# Side-chain substitutions in a nanobody directed at a DUF1488 protein

The target is a DUF1488 domain-containing protein from Nitrosomonadales, of which the sequence below may represent one domain. The site considered here comprises a β-strand, adjoining loops and nearby helical segments. The binder is a 125-residue nanobody.

Target sequence: MNHHRVKRNEFRLGDGAAVSIEYWTDPKTVCVAAFGTDGHQISLAVYQASVDSADAFNPQIQEALIDSLANALEYDLINHPEIHVRKR

Starting nanobody sequence: QVQLVESGGGLVQTGGSLRLSCAASGRSISTYNMGWFRQAPGKEREFVSSIKANGIITFYANSVKGRFTISRDNAKNTVYLQMNSLKAEDTAVYYCAAQVNPDIPLLLESLADYWGQGTQVTVSS

The two are predicted to dock like this:
């Protein structure tokens, strides 16, 4: 399902492929994935974190989760590309 | 040394739900990343979902995102997969997997150190 994805970061992989790290939120979750210039998901997985109901509308907690997941995905794509994709 | 035993598989109609359980014994799984993989007949085993040791960060294959939910209960040494809105293409043997190294997300079967024997899920239309 495509929500209103927000670009968080851009970089190039070791093979030169341009990658956009994008996030979106559901009522109780923060989701992050990586996309190519054609708009297709290139990360094998969607990275997700759940938000407690008490914290669901706390922008500081939401932003921290977005940062944590986006940084983790970027790190994994750069340092462990074999775990994500054979898509080309 | 850890032993993993899956349960909760069965026959269900399209649109139905199942909850898989993976009971671990021999050691605590509290420091392990845990995951679910599945294999349909004639296909390679594929990643479904995994959860980090901290229980907060989860990963989902695009094909199951929004329908499946992974969770863990370290007090019961058990991992769950709640499967909702089941489709015929979800028919497979589902395997529980454990990864000792918590630093790399469990997204590939080659990263798993321990495996269960699997439980059959069949979704009829």
């Amino acid at each position: 399902m495509n929500h209103h994805r927000v670009k968080r970061n851009e970089f190039r992989l070791g093979d030169g492929a341009a990658v956009s790290i994008e996030y979106w939120t559901d009522p109780k979750t923060v989701c992050v994935a990586a996309f190519g210039t054609d708009g297709h998901q290139i990360s094998l997985a969607v990275y997700q974190a759940s938000v407690d109901s008490a914290d669901a509308f706390n922008p500081q907690i939401q932003e921290a989760l977005i940062d944590s997941l986006a940084n983790a995905l970027e790190y994994d794509l750069i340092n462990h590309p074999e775990i994500h994709v054979r898509k080309r | 040394q850890v032993q993993l035993v899956e349960s909760g598989g069965g026959l269900v109609q399209t649109g139905g739900s199942l909850r898989l359980s993976c009971a671990a014994s021999g050691r605590s799984i509290s420091t392990y990343n845990m995951g679910w993989f599945r294999q349909a007949p004639g296909k390679e085993r594929e990643f479904v979902s995994s959860i980090k040791a901290n229980g907060i960060i989860t990963f989902y294959a695009n094909s199951v995102k929004g329908r499946f939910t992974i969770s863990r209960d370290n007090a019961k040494n058990t991992v769950y997969l709640q499967m909702n809105s089941l489709k015929a293409e979800d028919t497979a043997v589902y395997y529980c997997a454990a990864q000792v190294n918590p630093d790399i997300p469990l997204l590939l079967e080659s990263l798993a150190d321990y495996w269960g024997q699997g439980t059959q899920v069949t979704v009829s239309s």

All structures are computed, and every binding outcome is inferred from them without measurement. Numbering runs sequentially along each chain and follows no antibody scheme. Each trial modifies the template, meaning the best design so far. The first template is the starting nanobody, which has no reliable pose on the target.

## 1. Thr58→Gln

On this prediction, Thr58→Gln in CDR2 would make binding stronger. The nanobody now docks, with Gln58 forming a backbone-to-backbone hydrogen bond to target Gln48 and further hydrogen bonds to target Gln48 and Ser50. A long, flexible amide plausibly reaches polar partners on the strand that threonine cannot. This variant becomes the template.

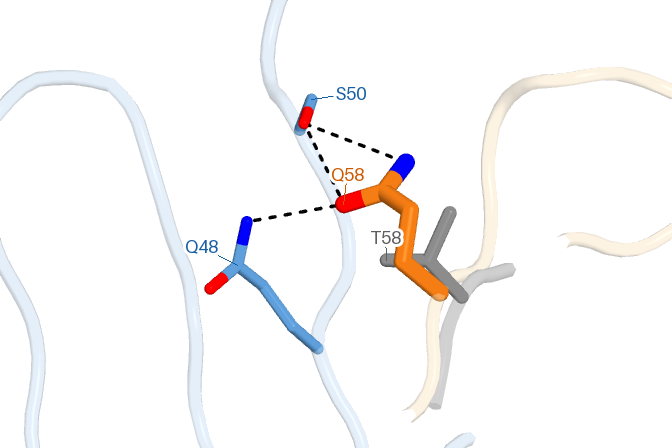
Thr58→Gln beside target Gln48 and Ser50, with the old side chain in gray, the new one in orange and target residues in blue. Here and below, any dashes link polar atoms that lie close in one sampled model; the text goes by what most predictions agree on, which may be fewer bonds.

## 2. Leu107→Pro + Leu108→Phe

The computed verdict on Leu107→Pro + Leu108→Phe is greatly reduced binding. In the template, these CDR3 leucines both rest against target Ile83, and Leu107 also meets target Ala45. The variant has no dependable pose. Proline's backbone constraint or phenylalanine's bulk could disturb this hydrophobic fit, but their effects cannot be separated. Both leucines are retained.

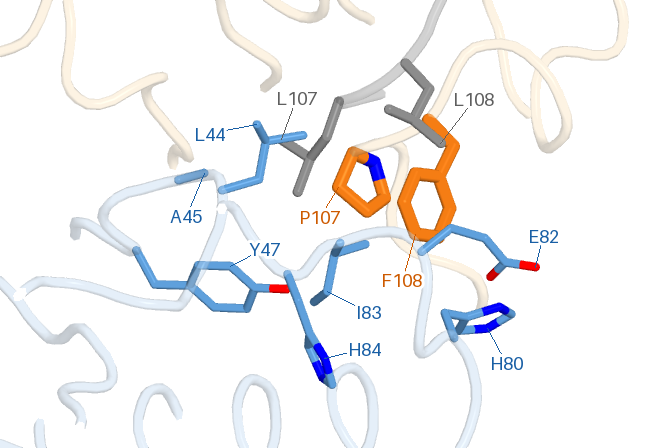
Leu107→Pro + Leu108→Phe near target Ala45, His80, Glu82 and Ile83.

## 3. Gln58→Asn

Gln58→Asn renders the binder much less potent at binding the target in the model. The defined pose that supports hydrogen bonds to target Gln48 and Ser50 disappears. Asparagine retains the amide but is one methylene shorter, suggesting that polarity is insufficient without reach. Gln58 stays.

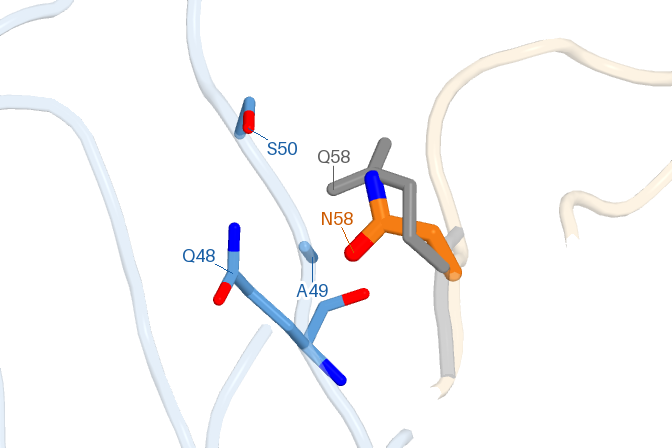
Gln58→Asn beside target Gln48, Ala49 and Ser50.

## 4. Phe59→Ser

Introduced into this binder, Phe59→Ser is a large setback for predicted binding. The CDR2 phenylalanine lies against target Tyr47, whereas the serine variant cannot be placed with confidence. A small hydroxyl-bearing side chain presumably cannot replace the broad nonpolar contact between two rings. The template is unchanged.

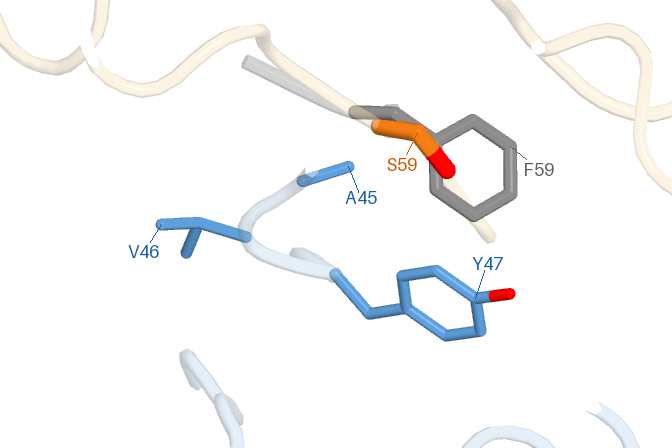
Phe59→Ser beside target Ala45, Val46 and Tyr47.

## 5. Gln58→Leu

On this prediction, Gln58→Leu would make binding weaker. Leucine preserves the backbone hydrogen bond to target Gln48 and packs against that residue, but the additional hydrogen bonds to target Gln48 and Ser50 are lost. Its nonpolar contact may explain why it holds a pose where threonine and asparagine do not, although the strand appears better served by glutamine, which is kept.

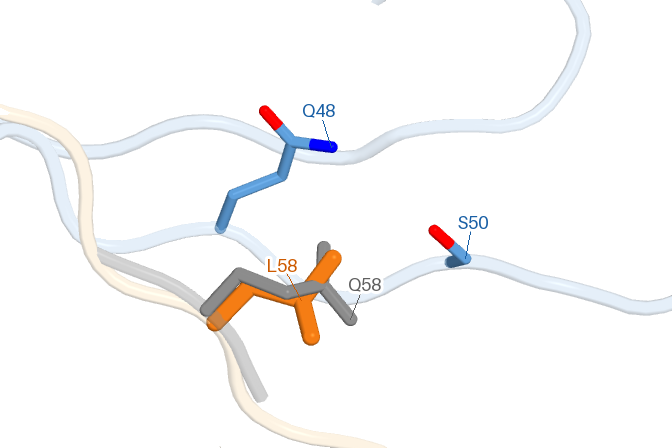
Gln58→Leu beside target Gln48 and Ser50.

## 6. Ile57→Ala

The modelled verdict on Ile57→Ala is reduced binding. Isoleucine in this CDR2 position packs against Leu69 on a target helix, while alanine only grazes target Leu69 and Gln48. A methyl group is probably too small to bury the same hydrophobic surface. Ile57 remains.

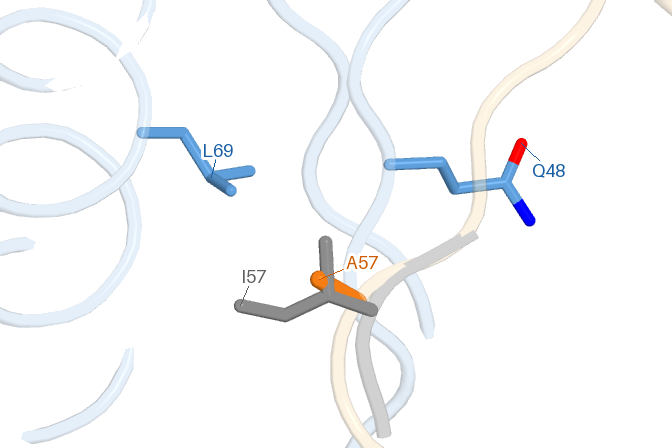
Ile57→Ala beside target Gln48 and Leu69.

## 7. Phe59→Gly + Leu111→Ile

Phe59→Gly + Leu111→Ile is predicted to render the binder far less potent at binding the target. No credible pose remains. Glycine removes the ring that meets target Tyr47, whereas Leu111 in CDR3 has only marginal contact with target Ile83 to lose. The serine result makes position 59 the likelier cause, though this trial does not isolate it. Neither substitution is adopted.

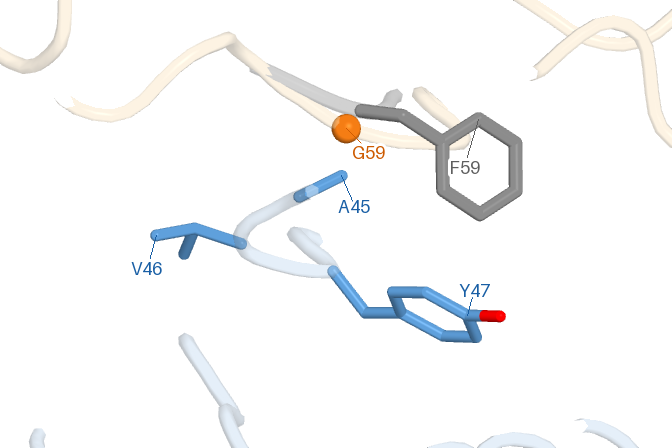
Phe59→Gly, laid onto the template's pose, beside target Ala45, Val46 and Tyr47.

## 8. Leu107→Asn

Introduced into this binder, Leu107→Asn is a major setback for computed binding. Leucine's packing against target Ala45 and Ile83 gives way to an uncertain pose. Asparagine is of broadly similar size, so the likely difficulty is a polar amide facing side chains that offer it no hydrogen bonds. Leu107 is retained.

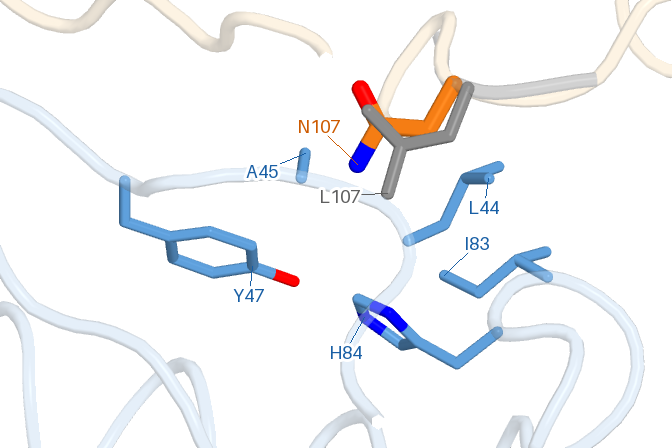
Leu107→Asn, laid onto the template's pose, near target Ala45, Tyr47 and Ile83.

## 9. Leu107→Trp

On this prediction, Leu107→Trp would make binding much weaker. Tryptophan is largely hydrophobic, yet it too leaves the nanobody without a settled pose. Its rigid indole may not fit where leucine meets target Ala45 and Ile83. Together with the asparagine result, this suggests that both shape and nonpolar character matter here. The template stands.

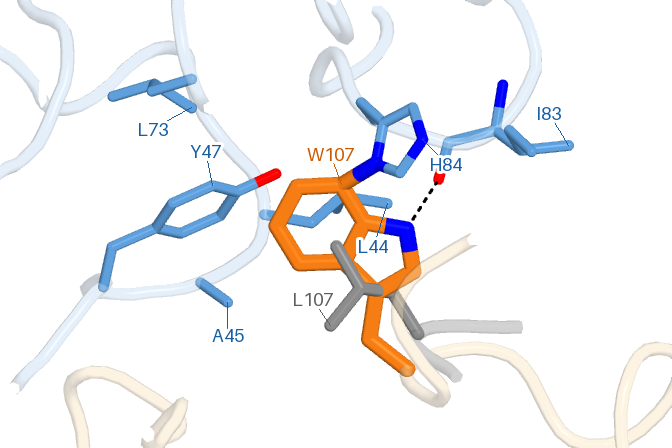
Leu107→Trp near target Ala45, Tyr47, Leu73 and Ile83.

## 10. Ile56→His + Pro105→Ser

The predicted verdict on Ile56→His + Pro105→Ser is greatly improved binding. In CDR2, histidine keeps the backbone hydrogen bond that isoleucine makes to target Ser50. In CDR3, proline's packing against target Asp76 and Ile83 is replaced by serine's hydrogen bond to Asp76 and contact with target Tyr47. Elsewhere, binder Ile57 gains target Ala49, while binder Leu107 and Leu108 lose packing against target Ala45 and Ile83, respectively.

A hydroxyl suits a carboxylate as proline's ring cannot, which offers a plausible explanation, but neither substitution is tested alone. Both enter the template.

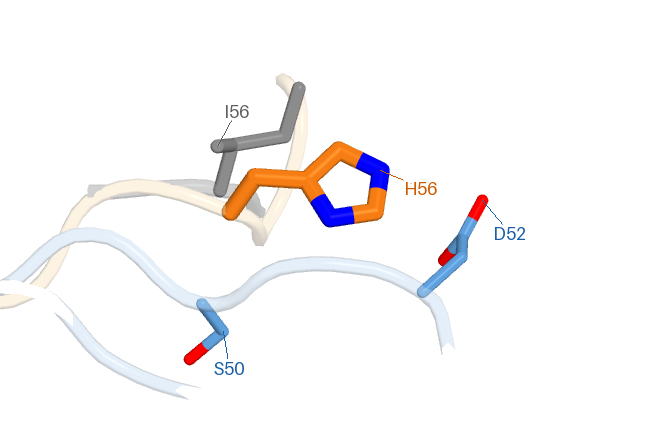
Ile56→His beside target Ser50 and Asp52.

## 11. Leu106→Pro

Leu106→Pro renders the binder more potent at binding the target, according to the prediction. Leucine at this CDR3 position packs only against target Ile83, whereas proline also meets target Ala45 and Tyr47. Binder Ile104 exchanges target His80 for Ala72, and binder Ser110 gains a hydrogen bond to target Glu82. The compact ring may both fit this patch and restrain the loop in a useful conformation. Pro106 is carried forward.

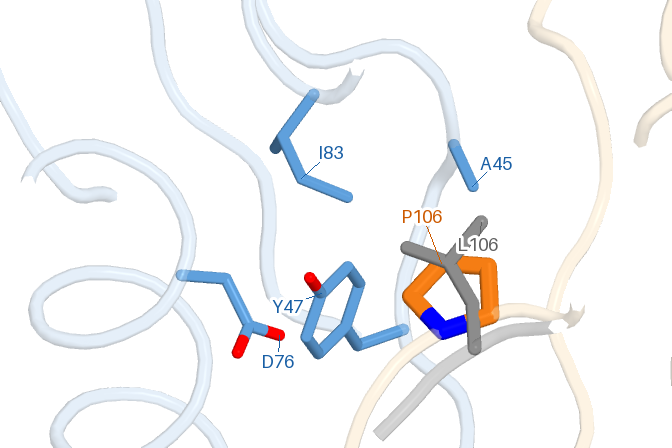
Leu106→Pro among target Ala45, Tyr47, Asp76 and Ile83.

## 12. Ser105→Thr

Introduced into this binder, Ser105→Thr is a setback for modelled binding. Threonine keeps the hydrogen bond to target Asp76 and adds packing against it. However, binder Pro106 loses target Ile83, and the framework residue Phe47 loses target Ala45. The extra methyl group seems to displace neighbouring contacts, so Ser105 is kept.

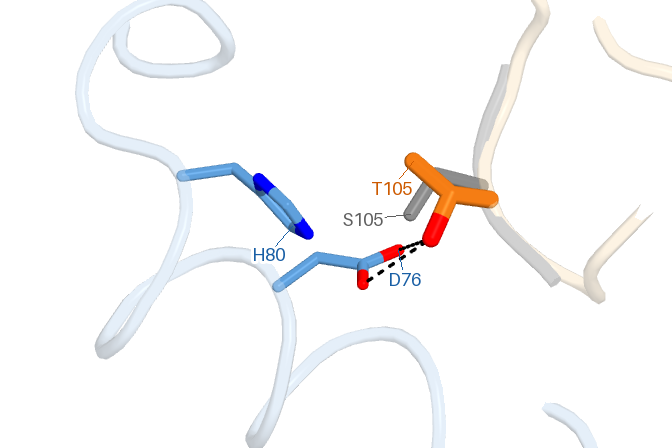
Ser105→Thr beside target Asp76 and His80.

## 13. Ser110→Phe

On this prediction, Ser110→Phe in CDR3 would make binding weaker. The hydrogen bond to target Glu82 becomes a packing contact, while binder Ile104 loses target Ala72 and binder Leu108 loses target His80. A bulky nonpolar ring is probably a poor substitute for a hydroxyl beside a carboxylate. Ser110 stays.

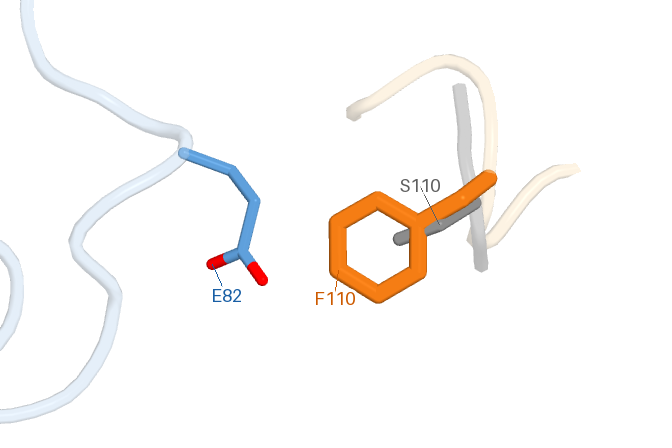
Ser110→Phe beside target Glu82.

## 14. Phe59→Ile

The computed verdict on Phe59→Ile is sharply reduced binding. The template has Phe59 against target Tyr47, but the variant has no trustworthy pose. Since isoleucine is also hydrophobic, the flat shape or greater reach of the aromatic ring appears to be important. Phe59 is retained.

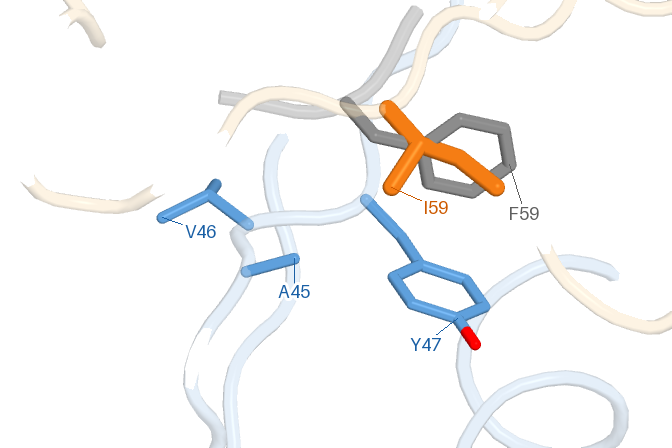
Phe59→Ile beside target Ala45, Val46 and Tyr47.

## 15. Phe59→Tyr + Ser105→Val

Phe59→Tyr + Ser105→Val is expected to render the binder much less potent at binding the target. Tyrosine still packs against target Tyr47, but valine cannot form serine's hydrogen bond to target Asp76 and only brushes that residue and Tyr47. The pose shifts, and binder Phe47, Ile104 and Pro106 lose their respective contacts with target Ala45, Ala72 and Tyr47. The missing hydroxyl at position 105 is a plausible cause, although the added one at position 59 may contribute. Neither substitution is kept.

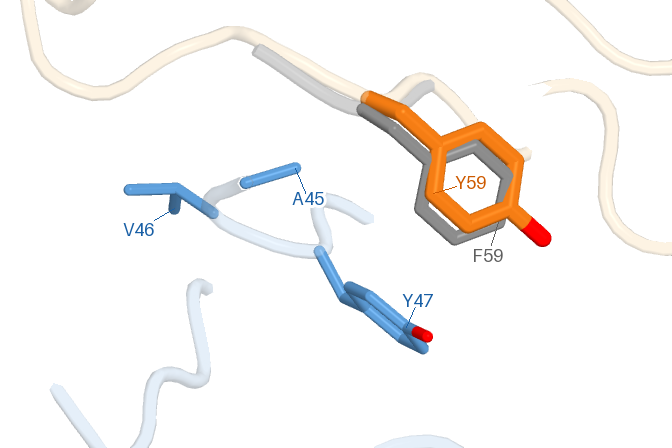
Phe59→Tyr beside target Ala45, Val46 and Tyr47.

## 16. Pro106→Phe

Introduced into this binder, Pro106→Phe is a setback for predicted binding. Phenylalanine keeps target Tyr47 and Ile83 but trades Ala45 for Leu44. Binder Ile104 moves from target Ala72 to Asp76 and His80, and binder Ser105 gains target Tyr47. Meanwhile, binder Phe47 loses target Ala45 and binder Leu108 loses target His80. With gains alongside losses, the contacts alone do not settle the cause, though leucine and phenylalanine both lack proline's compactness and backbone restraint. Pro106 remains.

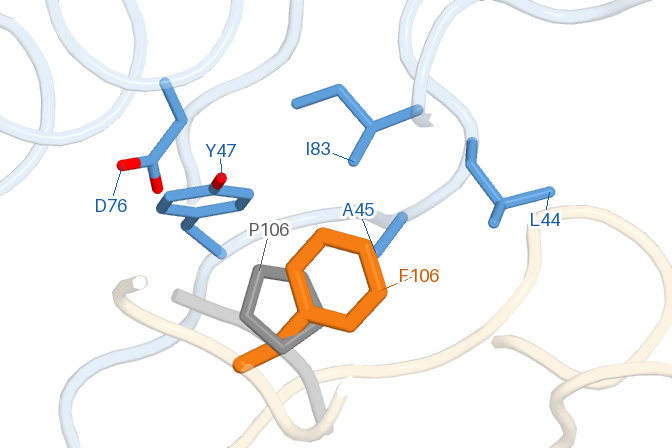
Pro106→Phe among target Leu44, Ala45, Tyr47 and Ile83.

## The resulting design and what the target favors

The best design is that of trial 11, carrying Ile56→His + Thr58→Gln + Pro105→Ser + Leu106→Pro. It is predicted to bind far better than the starting nanobody, and its interface is modelled with confidence.

Final nanobody sequence: QVQLVESGGGLVQTGGSLRLSCAASGRSISTYNMGWFRQAPGKEREFVSSIKANGHIQFYANSVKGRFTISRDNAKNTVYLQMNSLKAEDTAVYYCAAQVNPDISPLLESLADYWGQGTQVTVSS

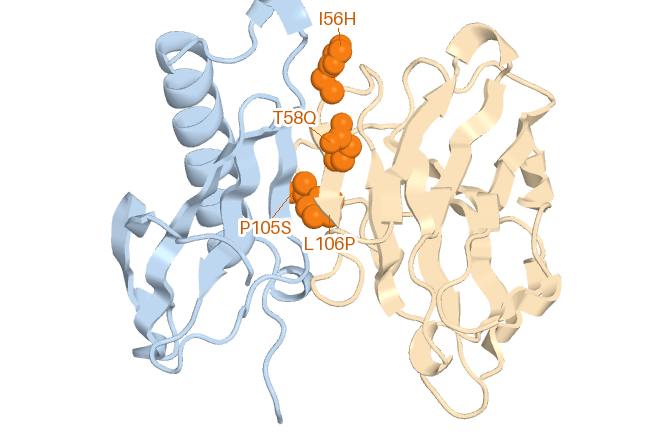
The whole final complex, with the target in pale blue, the binder in pale orange and side chains that differ from the start as orange spheres.

Along the target strand, the predictions favor backbone pairing of binder His56, Gln58 and Tyr60 with target Ser50, Gln48 and Val46, respectively. Side chains reinforce this pairing: a long amide at binder position 58 for target Gln48 and Ser50, a substantial aliphatic group at 57 for Ala49 and Leu69, and phenylalanine at 59 for Tyr47. The framework adds contacts that no trial varies, with Phe47 on target Leu44 and Ala45, Asn62 on Gln41, and Lys65 on Val46 and Gln48.

In CDR3, the predictions favor serines at 105 and 110 for target Asp76 and Glu82, and proline at 106 for target Ala45, Tyr47 and Ile83. Binder Ile104 packs against target Ala72, and Leu108 against His80, Glu82 and Ile83. Leucine is preferred at 107 in the earlier template, although it is not among the final interface contacts.

The predictions disfavor shortening the side chains at 57 and 58, removing the amide at 58 or the ring at 59, placing polar or oversized residues at 107, and adding bulk to the serines or proline at 105, 106 and 110.